Single and paired swaps in a minibinder designed against a CHAD domain-containing protein

The target is a CHAD domain-containing protein from Hippea, or possibly one domain of it.

Target sequence: MALEIERRYLLLPLRVEYFLKMFGMNFEKYEIVQSYLLRDGKLGRIRKLNDKYFLTIKKGEGLVREEYEDEITEDIYKNILNSSDDVKTLYKTRYVVNIDSYDYEFDEFEDKLKGLVLLEVEFKNEKEALNFNLNNSLKNVIVKEVTDDRRFDNSNLAISQTLPYL

Starting binder sequence: DNPKKDEYKYRMYLLTKNFKHDEESVEKIRNLIKEIKKDLKDNKSKYTKKEYEEIKSLYSFFKKLFKQIVKEYKEYVKEKQ

Predicted structure:
């Protein structure tokens, strides 16, 4: 789907895999290297997700965004990186858990952003997103909802390389 | 709404965010958890039932978080050897 609808939460700096196993949750794990580059005034994103590579363009911000994503070859991925001078890269491990038919995406950031943990929940439509109530078992780990705080957008995190102050 | 729960959670967030991989950082977290335990014991009557149960739940979660933090700290120290 070209339309992305999500809410975002800042979590306590926990080890997500340990947390999920402790609560008996099944998850899919993805190692992500995500690079941002600015070209002709547009922000592009290339991403290595395990052994796959993607080129992404996002338009908009906050709750509902347009997203266009194509899988690319490793050679194209490397060529884009090597041909770009001002690339901002972040590293994270993503754990995906399906709870009550919602995909919960736990992002544990690495390297210079180590200690940052974000939860994103994906929705099929805006009505579901607006009426969504977070699973009660997660309320102890949520510090704050940051859906509309642009400092927590991955592109801005990649640029700042620092954990935002609350 | 539970102001004390929010305070404890924010304090834990700051301690974990500013963690320096040293004994002082571990002790600060341990001391916060001990403080919450004492608060639950000494001040039960000052909380509504809902407030108390929420703080107790947070305390139980923080103990699990602390075990993870201590484990990672010990691994960090071992690798530096």
């Amino acid at each position: 789907m070209a339309l992305e609808i999500e809410r975002r939460y800042l979590l306590l700096p926990l080890r997500v895999e340990y947390f999920l196993k402790m609560f008996g949750m099944n998850f899919e794990k993805y190692e992500i290297v995500q690079s941002y580059l600015l070209r002709d005034g547009k922000l592009g994103r290339i991403r290595k997700l395990n052994d796959k590579y993607f080129l992404t363009i996002k338009k908009g911000e906050g709750l509902v965004r347009e997203e266009y994503e194509d899988e690319i070859t490793e050679d194209i991925y490397k060529n884009i990186l090597n041909s770009s001078d001002d690339v901002k890269t972040l590293y994270k491990t993503r754990y995906v858990v399906n709870i009550d038919s919602y995909d919960y995406e736990f992002d544990e950031f690495e390297d210079k952003l180590k200690g940052l943990v974000l939860l994103e929940v994906e929705f099929k439509n805006e009505k579901e997103a607006l009426n969504f109530n977070l699973n009660n078992s997660l309320k102890n780990v949520i510090v704050k909802e940051v859906t509309d705080d642009r400092r927590f957008d991955n592109s801005n995190l990649a640029i700042s390389q620092t954990l935002p102050y609350l | 709404d539970n102001p004390k729960k929010d305070e404890y959670k924010y304090r834990m967030y700051l301690l974990t965010k500013n963690f320096k991989h040293d004994e002082e950082s571990v002790e600060k977290i341990r001391n916060l958890i001990k403080e919450i335990k004492k608060d639950l014991k000494d001040n039960k009557s000052k909380y509504t039932k809902k407030e108390y149960e929420e703080i107790k739940s947070l305390y139980s979660f923080f103990k699990k978080l602390f075990k993870q933090i201590v484990k990672e700290y010990k691994e960090y120290v071992k690798e530096k050897q």

All structures here are predicted, and the effect of each swap is inferred from computation rather than measured.

Trial 1 tests p.Glu72Gln, and the modelled interaction is essentially unchanged. Glu72, in the binder's third helix, rests against target Arg15 and forms a salt bridge with it. Glutamine is similar in size but uncharged, and only grazes the arginine. The ion pair therefore seems to contribute little. The starting sequence remains the working design.

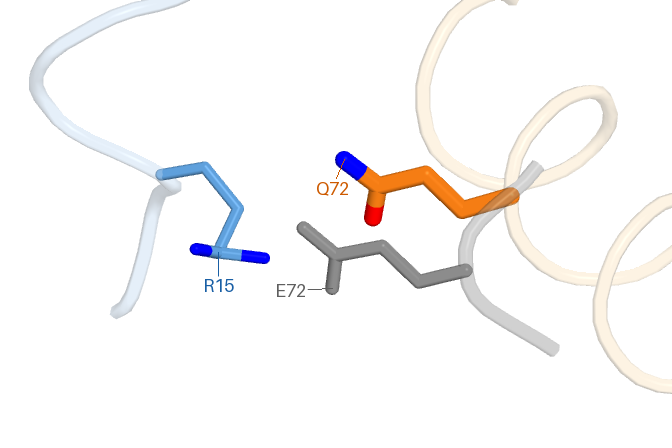
Binder swap p.Glu72Gln beside target Arg15, with the old side chain in gray, the new one in orange and target residues in blue. Only one of the repeated predictions is pictured each time, with dashes for its possible hydrogen bonds; some don't hold up in repeat predictions, and the text doesn't count them.

In trial 2, p.Gln68Glu has a neutral predicted effect. Gln68, one turn earlier in the same helix, lies against target Arg15 and Tyr18. A glutamate might be expected to pair with the arginine, but it retains only a faint contact with Tyr18. Glutamine stays.

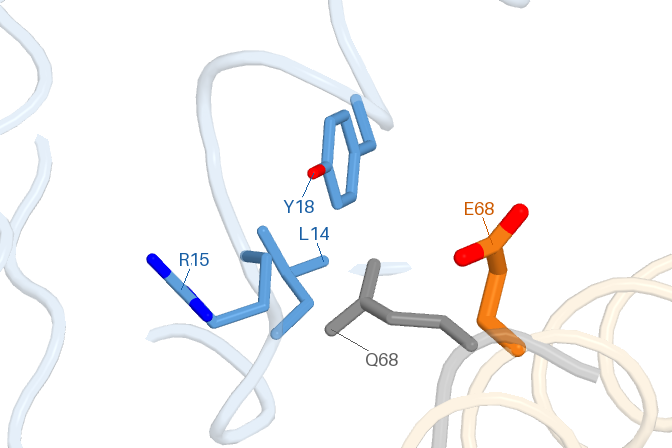
Swap p.Gln68Glu with target Leu14, Arg15 and Tyr18.

With p.Lys9Arg/p.Phe62Arg in trial 3, the modelled interaction gets much weaker. Lys9, in the binder's first helix, hydrogen-bonds to the backbone of target Lys139 and Ile142, while Phe62, in the third, just brushes target Leu12. The variant cannot be placed reliably on the target, so its contacts are unknown. This trial alone cannot assign the loss to either arginine, and both are discarded.

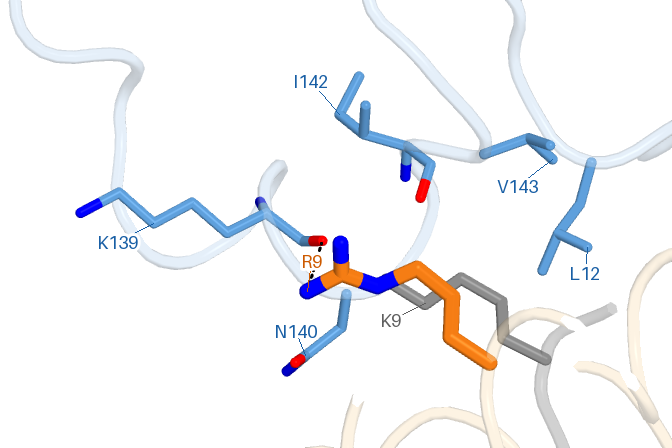
Swap p.Lys9Arg with target Leu12, Lys139, Asn140, Ile142 and Val143.

Trial 4, p.Lys64Gln, leaves predicted binding about where it was. In the binder's third helix, lysine and glutamine both lean on target Met22, and binder Lys9 picks up a contact with target Ile142. Either side chain can offer methylene groups to a methionine, so the charge appears dispensable. The swap is not retained.

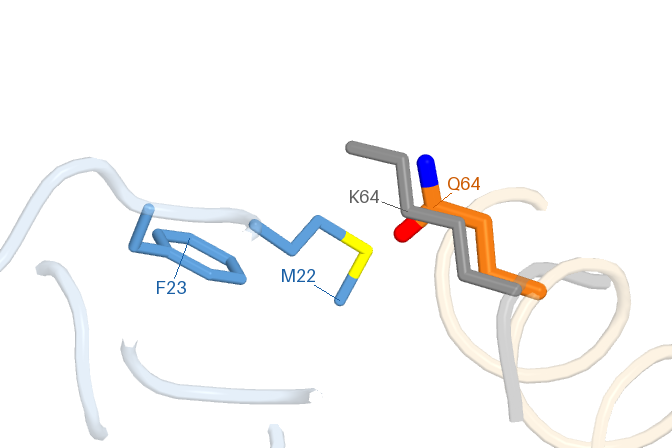
Swap p.Lys64Gln with target Met22 and Phe23.

Trial 5 makes p.Phe62Arg alone, and the predicted effect is strongly negative. No dependable bound arrangement emerges, so this swap is sufficient to account for the result of trial 3. The slight contact of Phe62 with target Leu12 does not explain so large a loss. The ring may instead support the binder's own helix packing, or occupy a nonpolar space that cannot accommodate a charge. Phe62 stays.

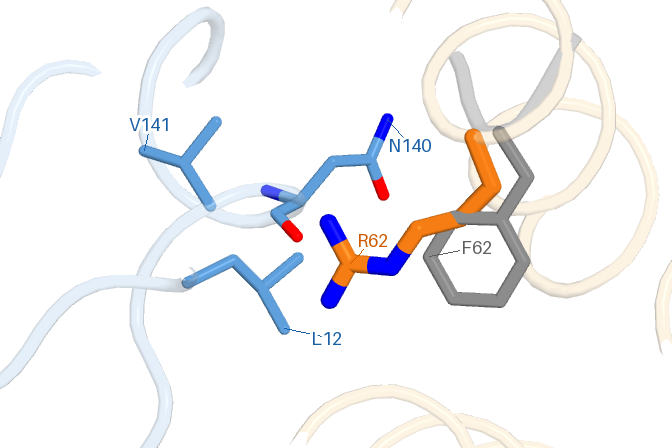
Swap p.Phe62Arg, laid onto the earlier design's pose, with target Leu12, Asn140 and Val141.

In trial 6, p.Tyr13Ile greatly weakens the modelled interaction. Tyr13 extends from the binder's first helix to target Leu10 and Val143, both in strands, and to Leu166 at the end of the chain. With isoleucine, the binder's position becomes uncertain. A shorter, branched side chain probably cannot span this hydrophobic patch as the ring does, and tyrosine is kept.

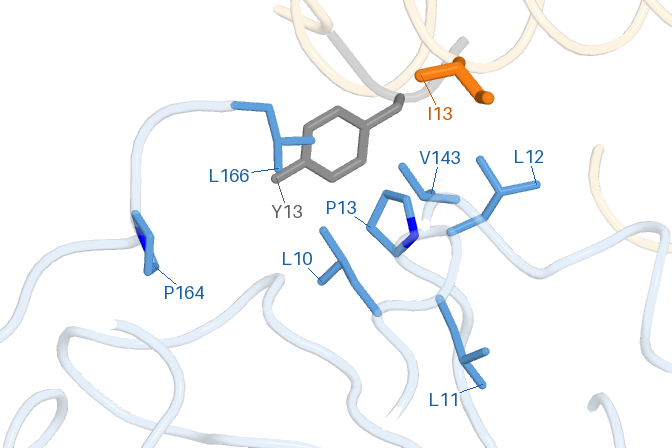
Swap p.Tyr13Ile with target Leu10, Leu11, Leu12, Pro13, Val143, Pro164 and Leu166.

Trial 7 combines p.Phe62Ile/p.Gln68Asp, with a sharply negative predicted effect. The binder previously touched target Leu12 lightly through Phe62, and target Arg15 and Tyr18 through Gln68; now it has no convincing placement. Since glutamate was tolerated at 68 and arginine was not at 62, loss of the phenylalanine is the likelier cause, although the shorter aspartate may contribute. Neither swap is carried forward.

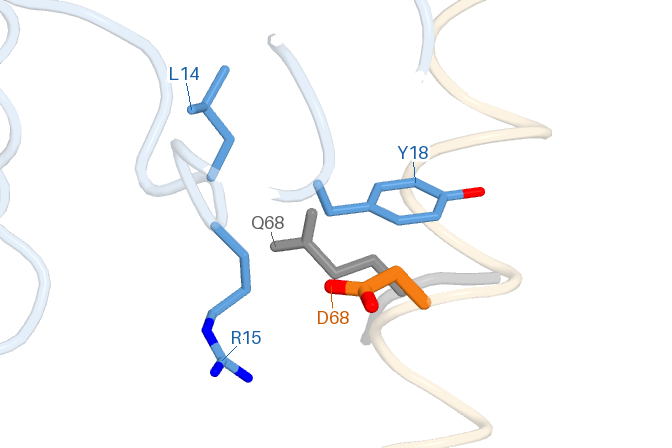
Swap p.Gln68Asp with target Leu14, Arg15 and Tyr18.

For p.Tyr13Leu in trial 8, the modelled interaction is far weaker. The tyrosine's contacts with target Leu10, Val143 and Leu166 give way to an unresolved binding mode. Leucine suits a helix better than isoleucine does, yet fares similarly, which suggests that the missing feature is the tyrosine's reach, flat ring or hydroxyl. Hydrophobicity alone seems insufficient, and Tyr13 remains.

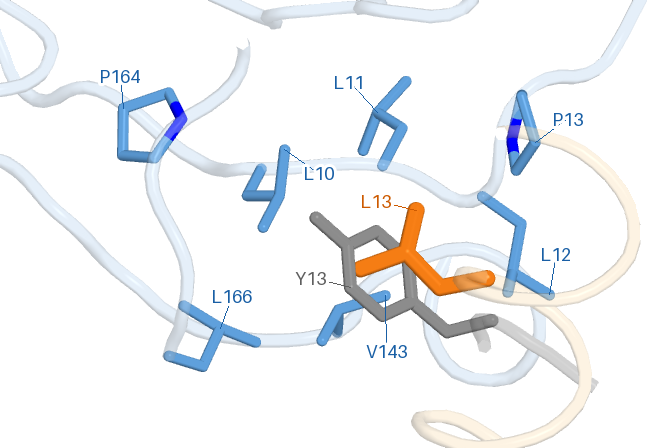
Swap p.Tyr13Leu with target Leu10, Leu11, Leu12, Pro13, Val143, Pro164 and Leu166.

Trial 9 introduces p.Lys17Leu, and the modelled interaction gets much stronger. Lys17, a turn beyond Tyr13 in the binder's first helix, contacts only target Leu163. Leucine keeps that contact and also reaches target Pro13 and Gly115, plausibly because a nonpolar side chain can settle among these loop residues without burying a charge.

Elsewhere, binder Lys9 gains contact with target Ile142, binder Tyr13 with target Leu12, and binder Ser57 forms a backbone hydrogen bond with target Asn140. Binder Glu72 loses its packing and salt bridge with target Arg15, consistent with the small role suggested by trial 1. This variant becomes the working design.

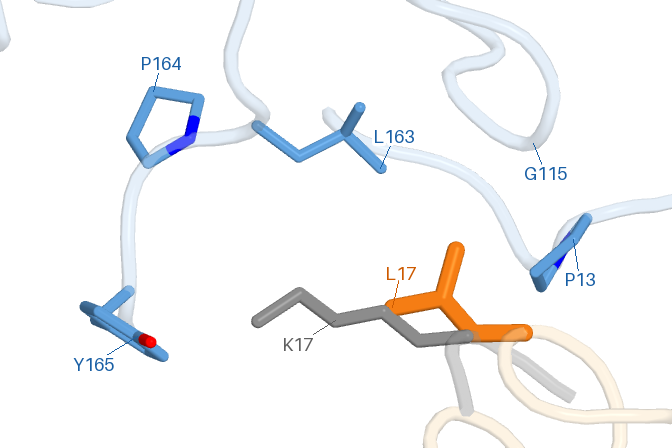
Swap p.Lys17Leu with target Pro13, Gly115, Leu163, Pro164 and Tyr165.

In trial 10, the predicted effect of p.Lys5Tyr/p.Lys80Gln is positive. Lys5, early in the binder's first helix, has no persistent target contact. Tyrosine lies against target Lys139 and hydrogen-bonds to the backbone of that residue and of target Asn140, as well as to the Asn140 side chain. Binder Glu54 gains a salt bridge with target Lys139, while binder Glu72 loses a contact with target Tyr18.

Position 80, at the end of the third helix, stays clear of the target with either residue. The contacts thus point to Tyr5, but this trial does not separate the swaps. Both enter the working design.

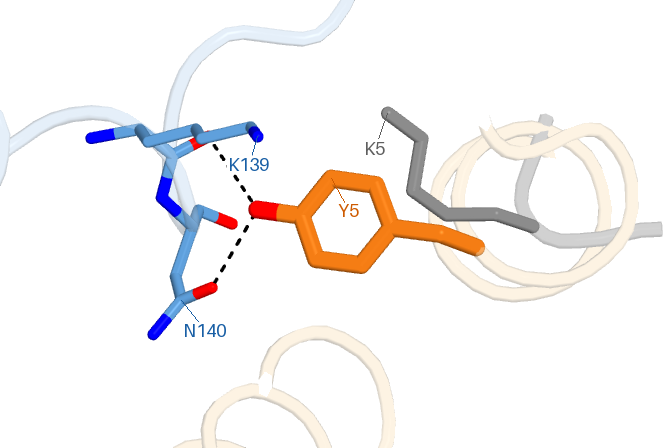
Swap p.Lys5Tyr with target Lys139 and Asn140.

Trial 11 tests p.Tyr5Ser, which weakens the modelled interaction. Serine keeps a hydroxyl but is apparently too short to deliver it to target Lys139 and Asn140, and makes no lasting contact. Also lost are the contact of binder Lys9 with target Ile142, the salt bridge from binder Glu54 and the backbone hydrogen bond from binder Ser57. Because Gln80 is still present, this supports a contribution from Tyr5 itself, which is kept.

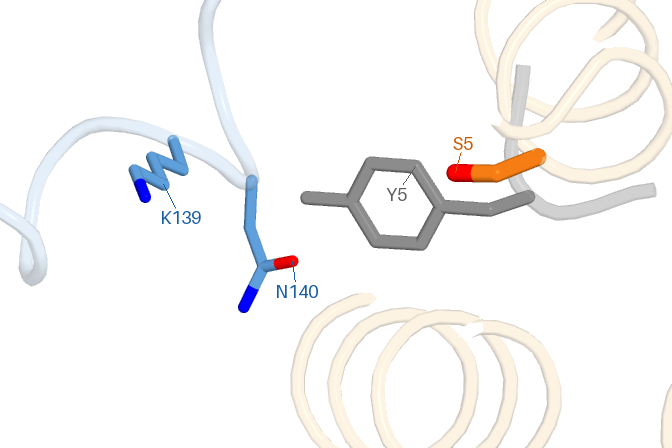
Swap p.Tyr5Ser with target Lys139 and Asn140.

The swap in trial 12, p.Lys9Glu, has a large negative predicted effect. Binder Lys9 hydrogen-bonds to the backbone of target Lys139 and Ile142 and lies against target Asn140 and Ile142. The glutamate variant has no reliable pose. Lysine's amino group can donate hydrogen bonds to backbone carbonyl oxygens, whereas a carboxylate cannot and would probably be repelled by them. Lys9 is retained.

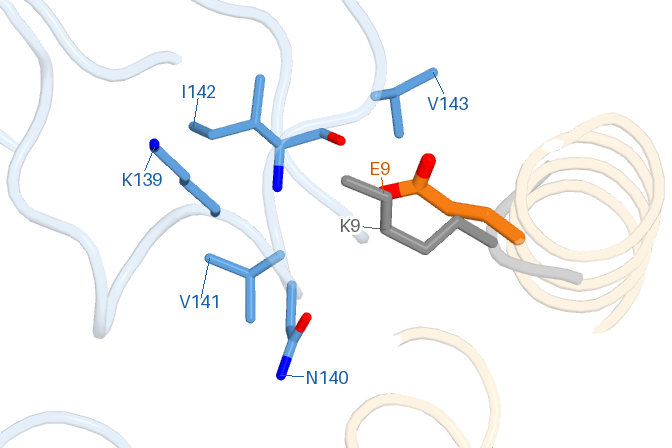
Swap p.Lys9Glu with target Lys139, Asn140, Val141, Ile142 and Val143.

With p.Met12Ile/p.Leu65Asp in trial 13, the modelled interaction gets weaker. In the binder's first helix, isoleucine preserves the methionine's contact with target Leu12. In the third, Leu65 lightly touches target Leu12 and Leu14, whereas aspartate makes no stable contact; binder Glu72 meanwhile returns to lie against target Arg15. A charge beside these leucines is a plausible cause, but neither swap is tested alone. The working design is unchanged.

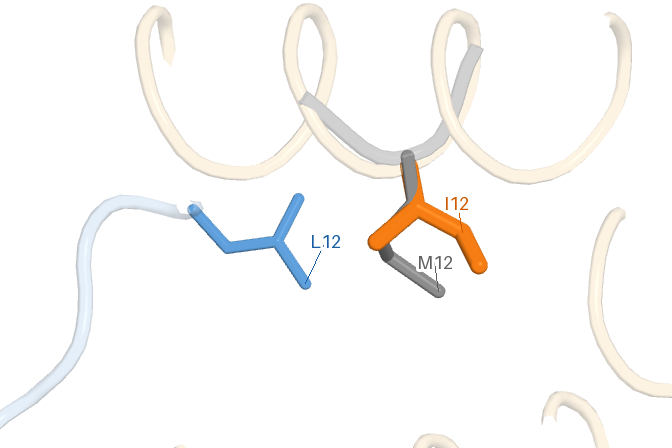
Swap p.Met12Ile with target Leu12.

Trial 14 pairs p.Tyr5Asp/p.Lys64Val, and predicted binding falls steeply. Aspartate loses the tyrosine's packing and hydrogen bonds at target Lys139 and Asn140, and its charge earns no salt bridge with that lysine. Binder Lys9 again loses its packing against target Ile142, and binder Ser57 its backbone hydrogen bond. Valine at 64 still contacts target Met22. The drop exceeds that seen with serine at 5, perhaps owing to the added negative charge or to valine's poor fit in a helix. Both swaps are dropped.

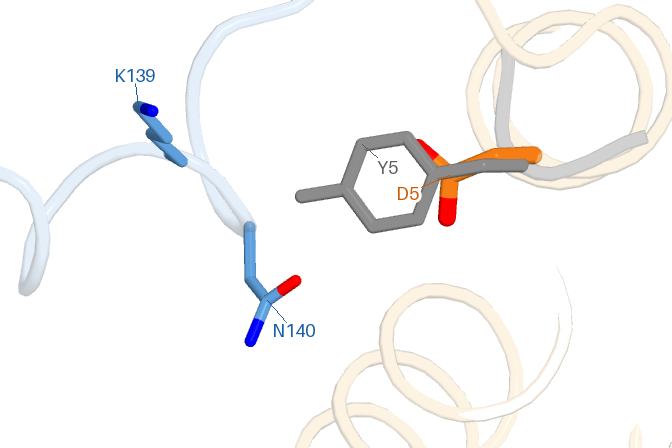
Swap p.Tyr5Asp with target Lys139 and Asn140.

In trial 15, p.Lys50Glu makes no appreciable predicted difference. Neither residue at this position in the binder's third helix engages the target, which probably explains why reversing the charge is tolerated. The backbone hydrogen bond between binder Ser57 and target Asn140 disappears without evident cost. Lys50 stays.

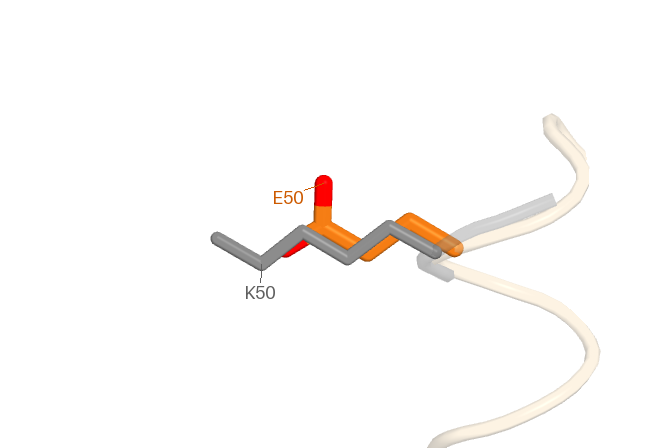
Swap p.Lys50Glu, with no target residue near enough to be drawn.

The modelled interaction likewise holds steady with p.His21Tyr in trial 16. This position is in the loop after the binder's first helix, and neither ring makes a sustained target contact. A larger aromatic side chain seems to add nothing without a surface to rest on, and histidine is kept.

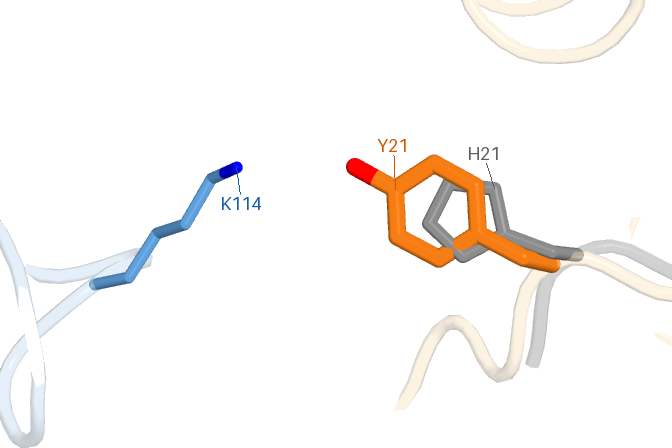
Swap p.His21Tyr with target Lys114.

Trial 17 repeats p.Tyr13Ile in the current working design, and the predicted effect is again strongly negative. Binder Tyr13 now contacts target Leu12 and Pro13 as well as Leu10, Val143 and Leu166, and the isoleucine variant cannot be positioned with confidence. The contacts added by binder Tyr5 and Leu17 evidently do not compensate for this ring, so it stays.

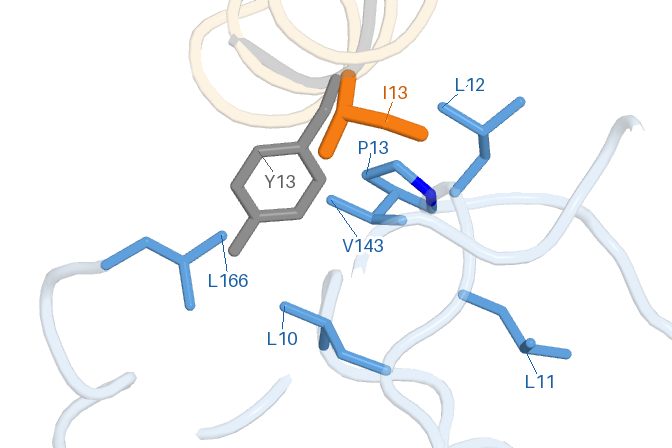
Swap p.Tyr13Ile, laid onto the earlier design's pose, with target Leu10, Leu11, Leu12, Pro13, Val143 and Leu166.

In trial 18, p.Thr16Leu makes the modelled interaction stronger. Thr16, in the binder's first helix, contacts target Pro13; leucine covers both Pro13 and Leu12. A larger, wholly nonpolar side chain probably matches this hydrophobic loop better, and leucine also favors a helix more than threonine does. Binder Glu72 regains contact with target Tyr18, while binder Tyr5 loses its hydrogen bond to the backbone of target Asn140 and binder Lys64 leaves target Met22. The swap joins the working design.

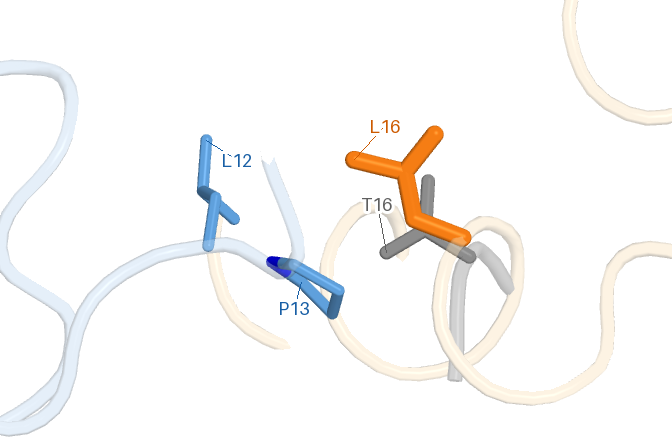
Swap p.Thr16Leu with target Leu12 and Pro13.

The best design overall carries p.Lys5Tyr/p.Thr16Leu/p.Lys17Leu/p.Lys80Gln. Its modelled interaction is far stronger than that of the starting binder, and its interface is predicted with confidence.

Final binder sequence: DNPKYDEYKYRMYLLLLNFKHDEESVEKIRNLIKEIKKDLKDNKSKYTKKEYEEIKSLYSFFKKLFKQIVKEYKEYVKEQQ

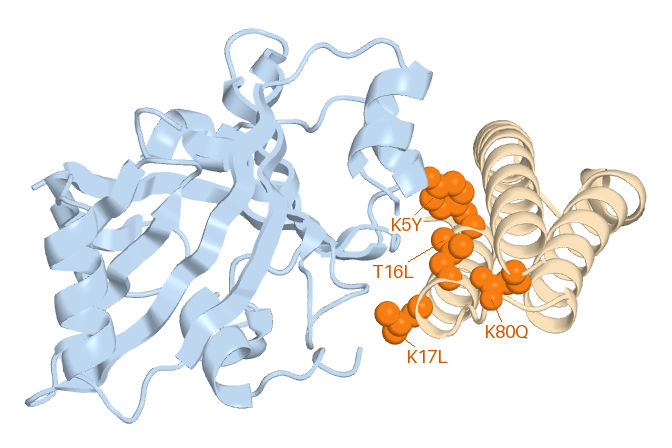
The whole final complex, with the target in pale blue, the binder in pale orange and side chains that differ from the start as orange spheres.

Against this target, the predictions favor a first helix that covers the hydrophobic surface around target Leu10, Leu12, Pro13, Val143, Leu163 and Leu166. Binder Tyr13 is central, with leucines at 16 and 17 extending the coverage and Tyr10 and Met12 alongside. At target Lys139, Asn140 and Ile142, they favor long side chains able to donate hydrogen bonds to the backbone, supplied by binder Tyr5 and Lys9.

In the third helix, the predictions favor keeping Phe62 and, less certainly, a nonpolar residue at 65. Binder Phe61 lies against target Phe19, Phe23, Asn140 and Val141, and binder Glu54, Ser57 and Leu58 meet target Lys139 or Asn140, but these positions were never varied. Single swaps altering charge at binder positions 50, 64, 68 and 72 have little predicted effect. The changes to avoid, by these predictions, are a smaller aliphatic residue at 13, a short side chain at 5, a negative charge at 9, arginine at 62 and possibly aspartate at 65.